Mutating a two-helix minibinder against a Lactobacillus Rpn family protein

The surface this binder covers lies mostly on two helical stretches toward the C-terminal end of its target, an Rpn family recombination-promoting nuclease/putative transposase from Lactobacillus. One stretch mixes glutamates with leucine and methionine, and the other sets small and aliphatic residues among charged ones. A loop near the target's N-terminus and a few more distant hydrophobic residues complete the site. The binder is a 64-residue minibinder that lays two helices against it.

Target sequence: MVKKIEPWFGFTEDKVFGMVMENKEFCKYLLEIIIPDLKIKKIDWLDKQVEINNLKRKNEAKEVRLDVLVTDHEGRVFNIEMQTTDQDDIGRRIRYYLSRLDLRYTLNKGKTYRNLKDAYIIFLCNFKPKKDDKFYESYHTYSDQDKSKQLQDGVTKIIINSQVSAKGQSEDLKALAKLMNNEPVKLNKHFDYAQRRIKEINEDPETREKIMLYETRMLEREQAAGKAGYEQGKEEGKIDVAKVILENQMDNGSTLEQATEFIRNLKIIPNEKLEKIVAMYK

Starting binder sequence: SVKEQMKRLKKLFLKMVDIFAYKFYEIKNGGGDEEDRERLKKRLRRMLNRFQQTFESLKEKMKQ

Co-folded model of the target and the binder:
């Protein structure tokens, strides 16, 4: 397996990560290697036990889609997120995600705040690190007046970056970094499972279709445009899409004539406009 | 059937084209800069390659 291939759906793809993590034994293993001294007797999917109503203010508040959300036998809450792009917002994203977890973890009317369960927010990052980034960082809140005094808010925030050296880390964490980097891993049955599952996903065209459907729906949700001018804007933008398709086909070995015929058969733009585009590459 | 899957995949591809077309339009009309445009091109190329690989896999299945 090459270190990184563009058509391959690796462990760090949102849907792939979710599918691999559907195995409770693997999810439990992953949490125990990430969080020191953690012992989990049993995990359950929190969203399987949560009411349909996830947000009170859906029309006014930013919706959050969580990659993995589980609870354990003690009621502790764990959120694991996979990040492949650095948007320089992890701290603020953690803050927003935590507020949503607390709403779902919800302190029932009449319960004291002491009943709020511990929460762990874990970000698994696969992107270019900044100069001083460490492989593993955990964050807690401390007093400004006494840096040895931890605020006992029950929150632990963990950031792991697989593109930072894992030197000095456990063999399990080194293996996790390799898996995230699309590198072969030979360590134990858990990584054997994860790699087998990823291979199965990539070899099944029906599963690949489901992943591409998911990605397309995510792209739709990123759109901020109103409905006015949508059809006109879409038609204008198809010229740009056609140019990218043409260039991509040629970069993948097609002749200009083959790439042109490919686009013509898609019927996404009028033939007149296609010929104008093609003339730019002659 | 493989034939129906090919039809669904083509529909999904055309939907993806529409989505990216509008995103390119948004950037052109003040919703981003050249760096945003290059990122969008890279996203589209990634999706195109994944569709192509899946179409090729299905075509091979139809020969069997």
């Amino acid at each position: 397996m090459v270190k990184k291939i563009e058509p391959w759906f690796g462990f760090t793809e949102d849907k792939v990560f979710g599918m691999v993590m559907e195995n409770k034994e693997f999810c439990k293993y992953l949490l125990e290697i990430i969080i020191p001294d953690l012992k989990i007797k049993k995990i359950d999917w929190l969203d399987k036990q949560v009411e349909i109503n996830n947000l009170k203010r859906k029309n006014e508040a930013k919706e959050v889609r969580l990659d993995v959300l589980v609870t354990d036998h003690e009621g502790r809450v764990f959120n694991i997120e996979m990040q492949t792009t650095d948007q320089d917002d992890i701290g603020r994203r953690i803050r927003y995600y935590l507020s949503r977890l607390d709403l779902r973890y919800t302190l029932n009317k009449g319960k004291t705040y002491r009943n709020l369960k511990d929460a762990y927010i874990i970000f698994l990052c696969n992107f270019k690190p900044k100069k001083d980034d460490k492989f593993y960082e955990s964050y807690h809140t401390y007093s400004d007046q006494d840096k040895s005094k931890q605020l006992q808010d029950g929150v632990t925030k963990i950031i792991i970056n697989s593109q930072v050296s894992a030197k000095g880390q456990s063999e399990d964490l080194k293996a996790l970094a390799k898996l995230m980097n699309n590198e072969p891993v030979k360590l134990n049955k858990h990584f054997d499972y994860a790699q087998r599952r990823i291979k199965e996903i990539n070899e099944d065209p029906e599963t690949r279709e489901k992943i591409m459907l998911y990605e397309t729906r995510m792209l739709e949700r990123e759109q901020a445009a109103g409905k006015a001018g949508y059809e006109q804007g879409k038609e204008e933008g198809k010229i740009d899409v056609a140019k990218v398709i043409l260039e991509n086909q040629m970069d993948n070995g097609s002749t200009l004539e083959q790439a042109t015929e490919f686009i013509r058969n898609l019927k996404i733009i009028p033939n007149e406009k296609l010929e104008k585009i093609v003339a730019m590459y002659k | 059937s493989v034939k129906e899957q090919m039809k669904r995949l083509k529909k999904l591809f055309l939907k993806m084209v529409d989505i990216f077309a509008y995103k390119f339009y948004e950037i052109k009309n003040g919703g981003g800069d050249e760096e945003d445009r290059e990122r969008l091109k890279k996203r589209l190329r990634r999706m195109l390659n994944r569709f192509q690989q899946t179409f090729e896999s299905l075509k091979e299945k139809m020969k069997q």

The structures, and the direction of every change in binding, are computational predictions that no measurement has confirmed. Each mutant is compared with the parent sequence, the best design up to that point, and all mutations are in the binder.

1. Q5→R, near the start of the first helix, ranks about level with the parent sequence. The glutamine hydrogen-bonds to the target's E209 and P205 backbone while resting against E206. Arginine gives up the hydrogen bonds and forms a salt bridge with E206, and farther along the binder K28 pairs with the target's D240. Gains and losses may simply cancel, and Q5 stays.

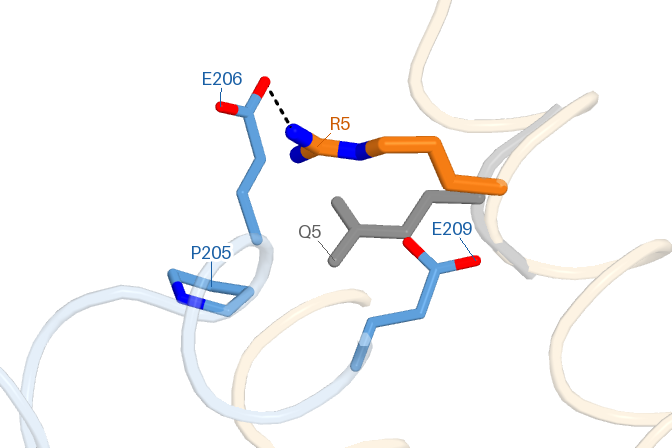
Q5→R beside target P205, E206 and E209, with the old side chain in gray, the new one in orange and target residues in blue. Each close-up shows one of several predicted models, with close polar atoms joined by dashes; some don't hold up in repeat predictions, and the text doesn't count them.

2. R45→K, in the second helix, makes no appreciable difference to the ranking. Lysine preserves the salt bridges to the target's E247 and D251 and the contact with N248, and now leans on V244. A flexible, positively charged side chain of either kind seems to suit this acidic patch. The mutation is not kept.

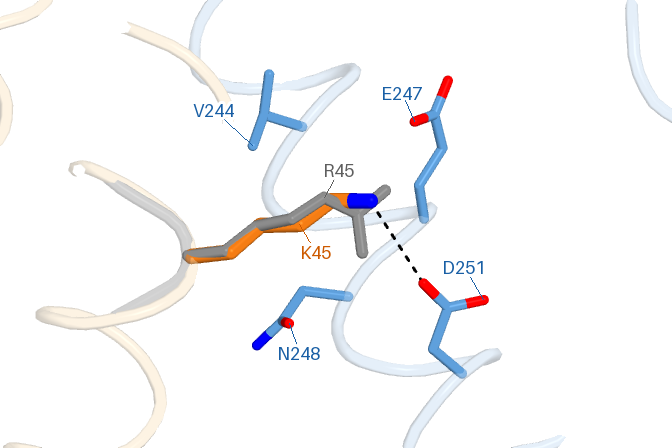
R45→K with target V244, E247, N248 and D251.

3. The second-helix mutant N49→K/F51→R ranks lower and is dropped. Binder N49 hydrogen-bonds to the target's N248 and N252, whereas lysine only grazes E6 and P7 in the target's loop. At 51, arginine retains the phenylalanine's contact with target M212 and adds a salt bridge to E215, but it puts a charge beside a nonpolar side chain. Binder R50 also loses its hydrogen bonds to the loop's backbone. Either mutation could be responsible.

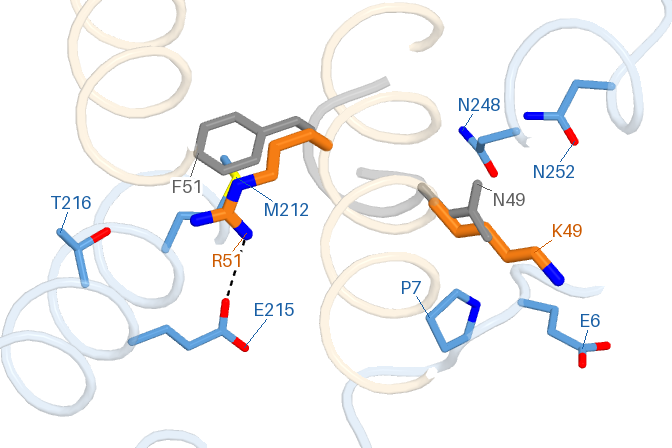
N49→K/F51→R with target E6, P7, M212, E215, N248 and N252.

4. With F20→L/A21→S in the first helix, the ranking is essentially unchanged. Leucine meets the target's L219 as phenylalanine does, and serine occupies the alanine's place against K234, G237 and K238. A glycine leaves a shallow hollow on a helix, which a small side chain can fill at close range. Both replacements appear to preserve the fit, and the parent sequence stands.

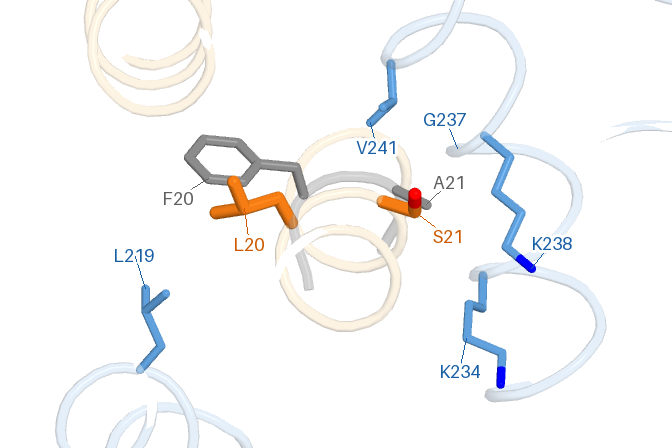
F20→L/A21→S with target L219, K234, G237, K238 and V241.

5. Y22→H/R50→N ranks higher and becomes the parent sequence. In the first helix, histidine keeps the tyrosine's contacts with target Y230 and G233. In the second, R50 gives up salt bridges to the target's E13 and E215 and hydrogen bonds to the E6 and W8 backbone. The shorter asparagine still sits against P7 and F9, and hydrogen-bonds to the side chain and backbone of target R208. Binder R46 takes over the bond to the W8 backbone, and binder K28 pairs with D240. A compact neutral amide may suit the space beside R208 better than another arginine does, but the two mutations arrive together, so neither can be credited alone.

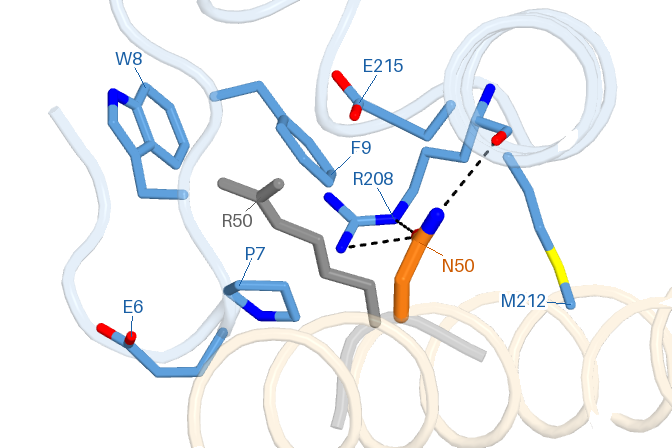
R50→N with target E6, P7, W8, F9, R208, M212 and E215.

6. R46→H/N50→M, both facing the target's N-terminal loop, ranks lower. Histidine at 46 still touches target P7 but loses the arginine's salt bridge to E13, its hydrogen bond to the W8 backbone and its contact with F9. Methionine at 50 lies against P7, F9 and M212 but cannot reproduce the asparagine's hydrogen bonds to R208. The extra nonpolar contact probably fails to repay the lost polar ones, and both mutations are discarded.

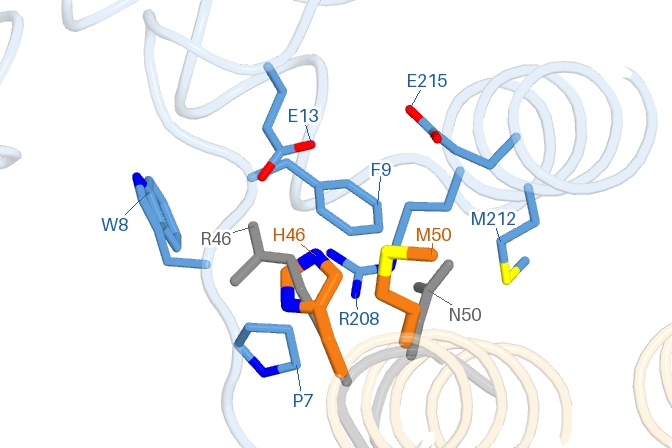
R46→H/N50→M with target P7, W8, F9, E13, R208, M212 and E215.

7. A21→F/R46→A ranks below the parent sequence and is not kept. Phenylalanine at 21 no longer touches the target's G237 and reaches to V241 and I268, while binder V17 loses V241 and binder D18 loses its salt bridge to K238. Alanine at 46 is too short to keep any lasting hold on the target's loop. Crowding at 21 and the missing arginine are both plausible causes, and this mutant cannot separate them.

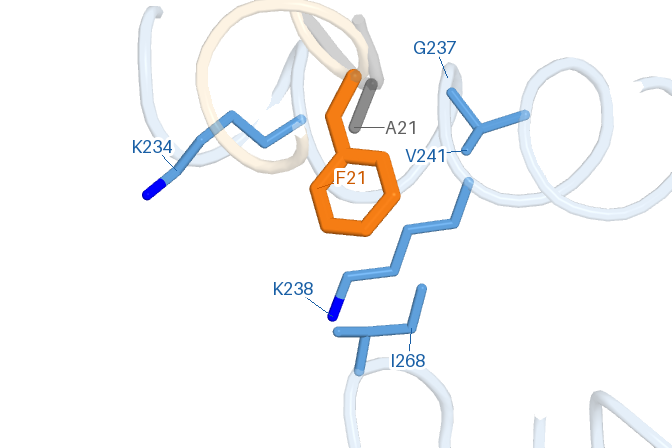
A21→F with target K234, G237, K238, V241 and I268.

8. Q5→R, now in the parent sequence carrying H22 and N50, ranks lower. The hydrogen bonds to target E209 and the P205 backbone disappear again, and arginine merely rests on E206 without a salt bridge. Unlike in mutant 1, no new contact offsets the loss, which may explain the different outcome. Glutamine remains.

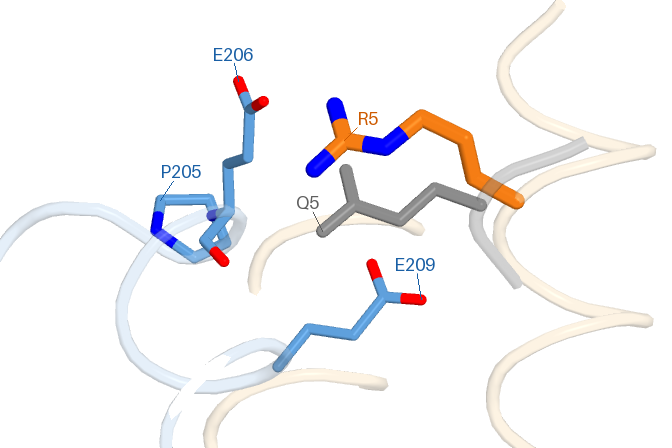
Q5→R with target P205, E206 and E209.

9. V17→L, midway along the first helix, ranks higher and is carried forward. Valine touches the target's V241 and I268, whereas the longer leucine reaches I245. Elsewhere, binder L14 meets target L266, H22 hydrogen-bonds to Q223 and M47 meets F9, although binder Q5 loses its bond to the P205 backbone. Leucine probably fits this hydrophobic patch better, and it generally favors a helix more than the beta-branched valine does. As the only mutation here, it accounts for the predicted gain.

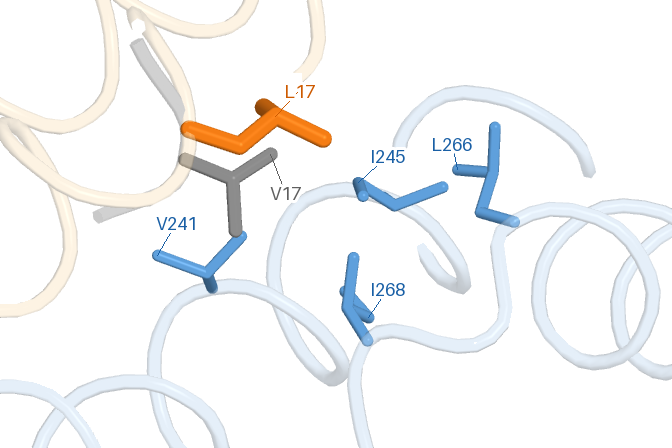
V17→L with target V241, I245, L266 and I268.

10. The charge reversal K15→E in the first helix leaves the ranking about where it was. Lysine lies against the target's T216 and pairs with E220, while glutamate makes no persistent contact. Binder K23 also loses its salt bridge to E222. These losses do not explain the level result, though salt bridges exposed to water often contribute little. K15 is retained.

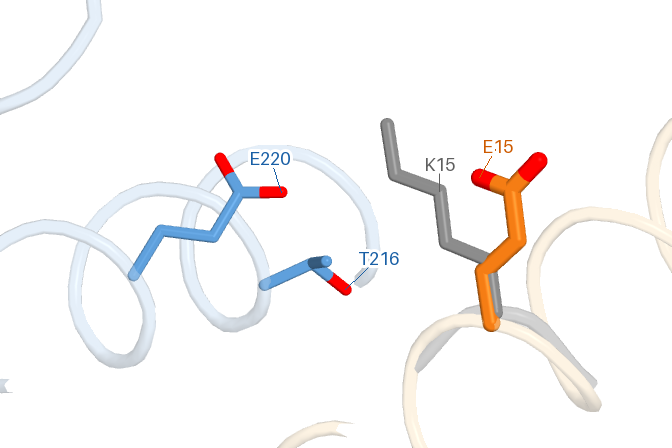
K15→E with target T216 and E220.

11. H22→I/R46→K ranks alongside the parent sequence, which stays in place. Isoleucine at 22 loses the hydrogen bond to target Q223 and exchanges G233 for K234, but remains against Y230. Lysine at 46 keeps the salt bridge to target E13 and the contact with F9, and also touches P7. Set beside mutants 6 and 7, this suggests that a long, positive side chain is useful at 46, although each of those mutants carries a second mutation.

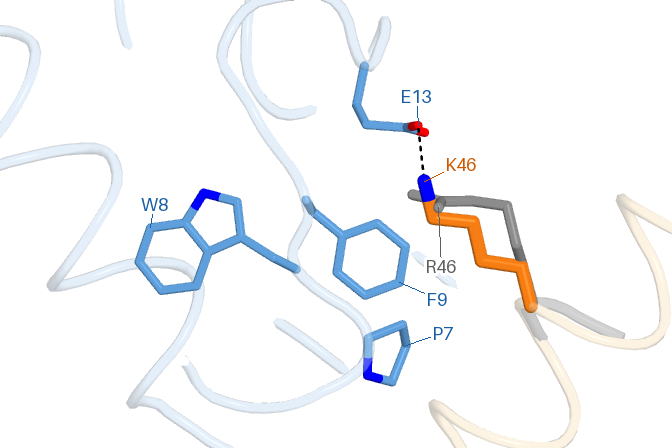
R46→K with target P7, W8, F9 and E13.

12. The first-helix pair Q5→R/H22→I ranks lower and is set aside. Arginine trades the hydrogen bond to target E209 for contact with E206. Isoleucine now touches only K234, leaving Q223, Y230 and G233. Binder R8 also stops lying against E209, and binder D18 loses its salt bridge to K234. Since mutant 11 tolerates I22, suspicion falls on the arginine, but the loss of Y230 could contribute too.

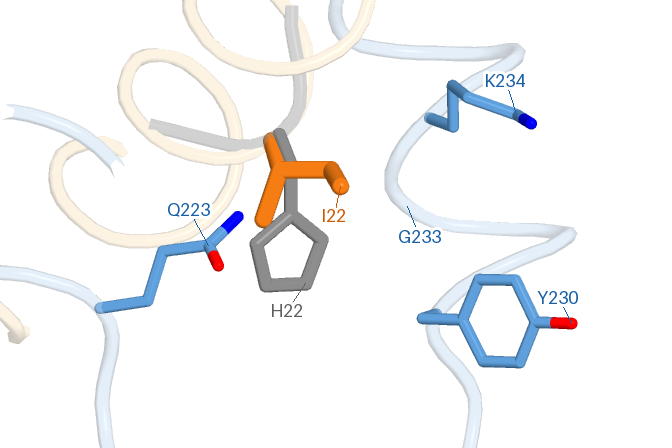
H22→I with target Q223, Y230, G233 and K234.

13. For F20→M/H22→I, the ranking holds roughly steady, and neither mutation is adopted. Methionine at 20 covers the target's L219, as phenylalanine and leucine do, so that position seems content with a range of hydrophobic side chains. Isoleucine at 22 again lies against target Y230 and K234. The histidine's hydrogen bond to Q223 therefore looks dispensable.

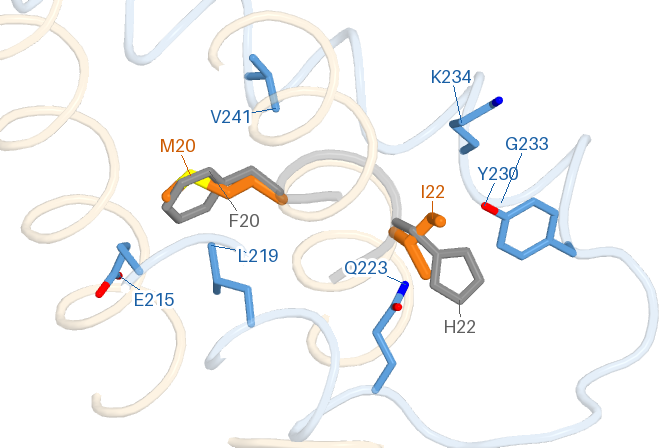
F20→M/H22→I with target E215, L219, Q223, Y230, G233, K234 and V241.

14. Q5→R/D33→T ranks lower, so the parent sequence is unchanged. Position 33 sits in the loop between the binder's helices and has no lasting target contact with either side chain. Arginine at 5 only brushes the target's E209, where glutamine makes a hydrogen bond, and binder R8 no longer rests against that glutamate. The interface changes point to position 5, though an effect of threonine on the loop cannot be excluded.

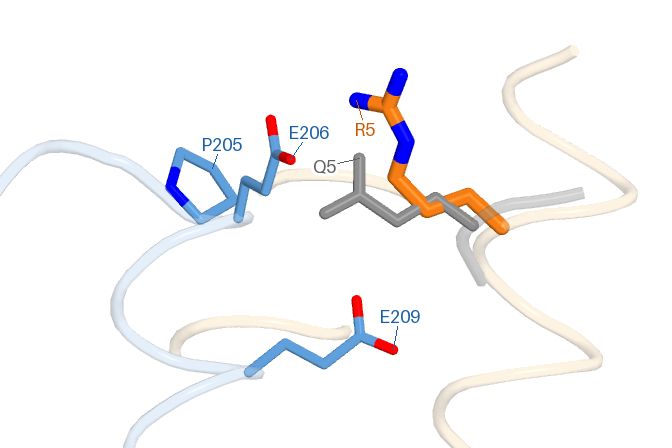
Q5→R with target P205, E206 and E209.

15. On its own in the parent sequence carrying L17, Q5→R ranks lower and is not kept. Arginine forms a salt bridge with target E206, but the glutamine's hydrogen bond to E209 goes, and binder R8 loses its hold on E209, salt bridge included. This mutation alone is thus enough to lower the rank, as may be happening in mutants 12 and 14. The likely cost is disruption around E209, which contacts gained elsewhere may mask in mutant 1.

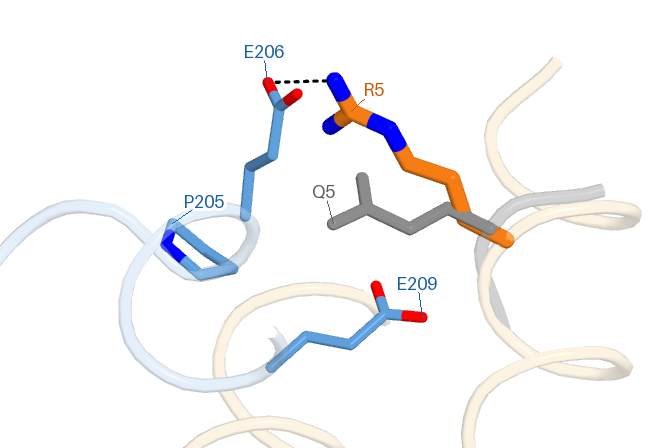
Q5→R with target P205, E206 and E209.

The best design overall is mutant 9, which carries V17→L/Y22→H/R50→N. It ranks far higher than the starting design, and its interface is predicted with confidence.

Final binder sequence: SVKEQMKRLKKLFLKMLDIFAHKFYEIKNGGGDEEDRERLKKRLRRMLNNFQQTFESLKEKMKQ

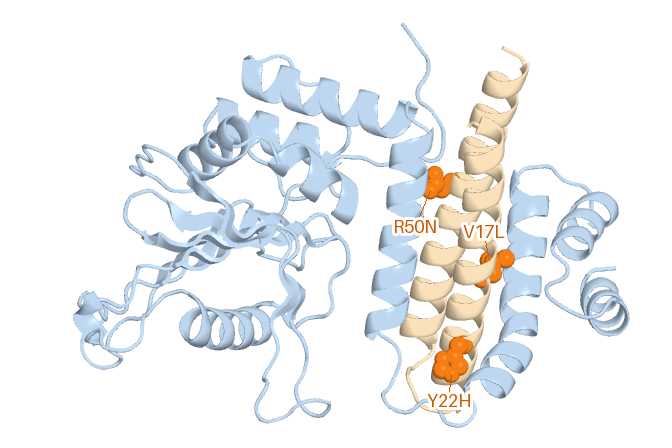
The whole final complex, with the target in pale blue, the binder in pale orange and the side chains that differ from the start as orange spheres.

For this target, the predictions favor a hydrophobic core with well-placed polar groups around it. The clearest preference is leucine over valine at binder position 17, reaching target I245. The rest of the modelled core, mostly untested, includes binder L12, F13, M16, M47 and F51 around target M212, and binder F24, L44 and L48 along target V241, V244 and I245. Position 20 accepts phenylalanine, leucine or methionine against target L219. Position 21 appears best kept small over target G237, while 22 can meet target Y230 with histidine or isoleucine.

Around that core, the predictions favor glutamine at binder position 5, with R8 beside it, to engage target E209. With less certainty, because the mutations come in pairs, they favor asparagine at 50 beside target R208, asparagine at 49 beside N248 and N252, and arginine or lysine at 46 for E13. Either positive residue serves at 45 near target D251, and the charge at 15 seems to matter little. The main thing to avoid is arginine at 5, which never improves the ranking despite its acidic surroundings. The paired mutants also counsel against bulk at 21, a short side chain at 46, methionine at 50, and positive charges at 49 and 51 together.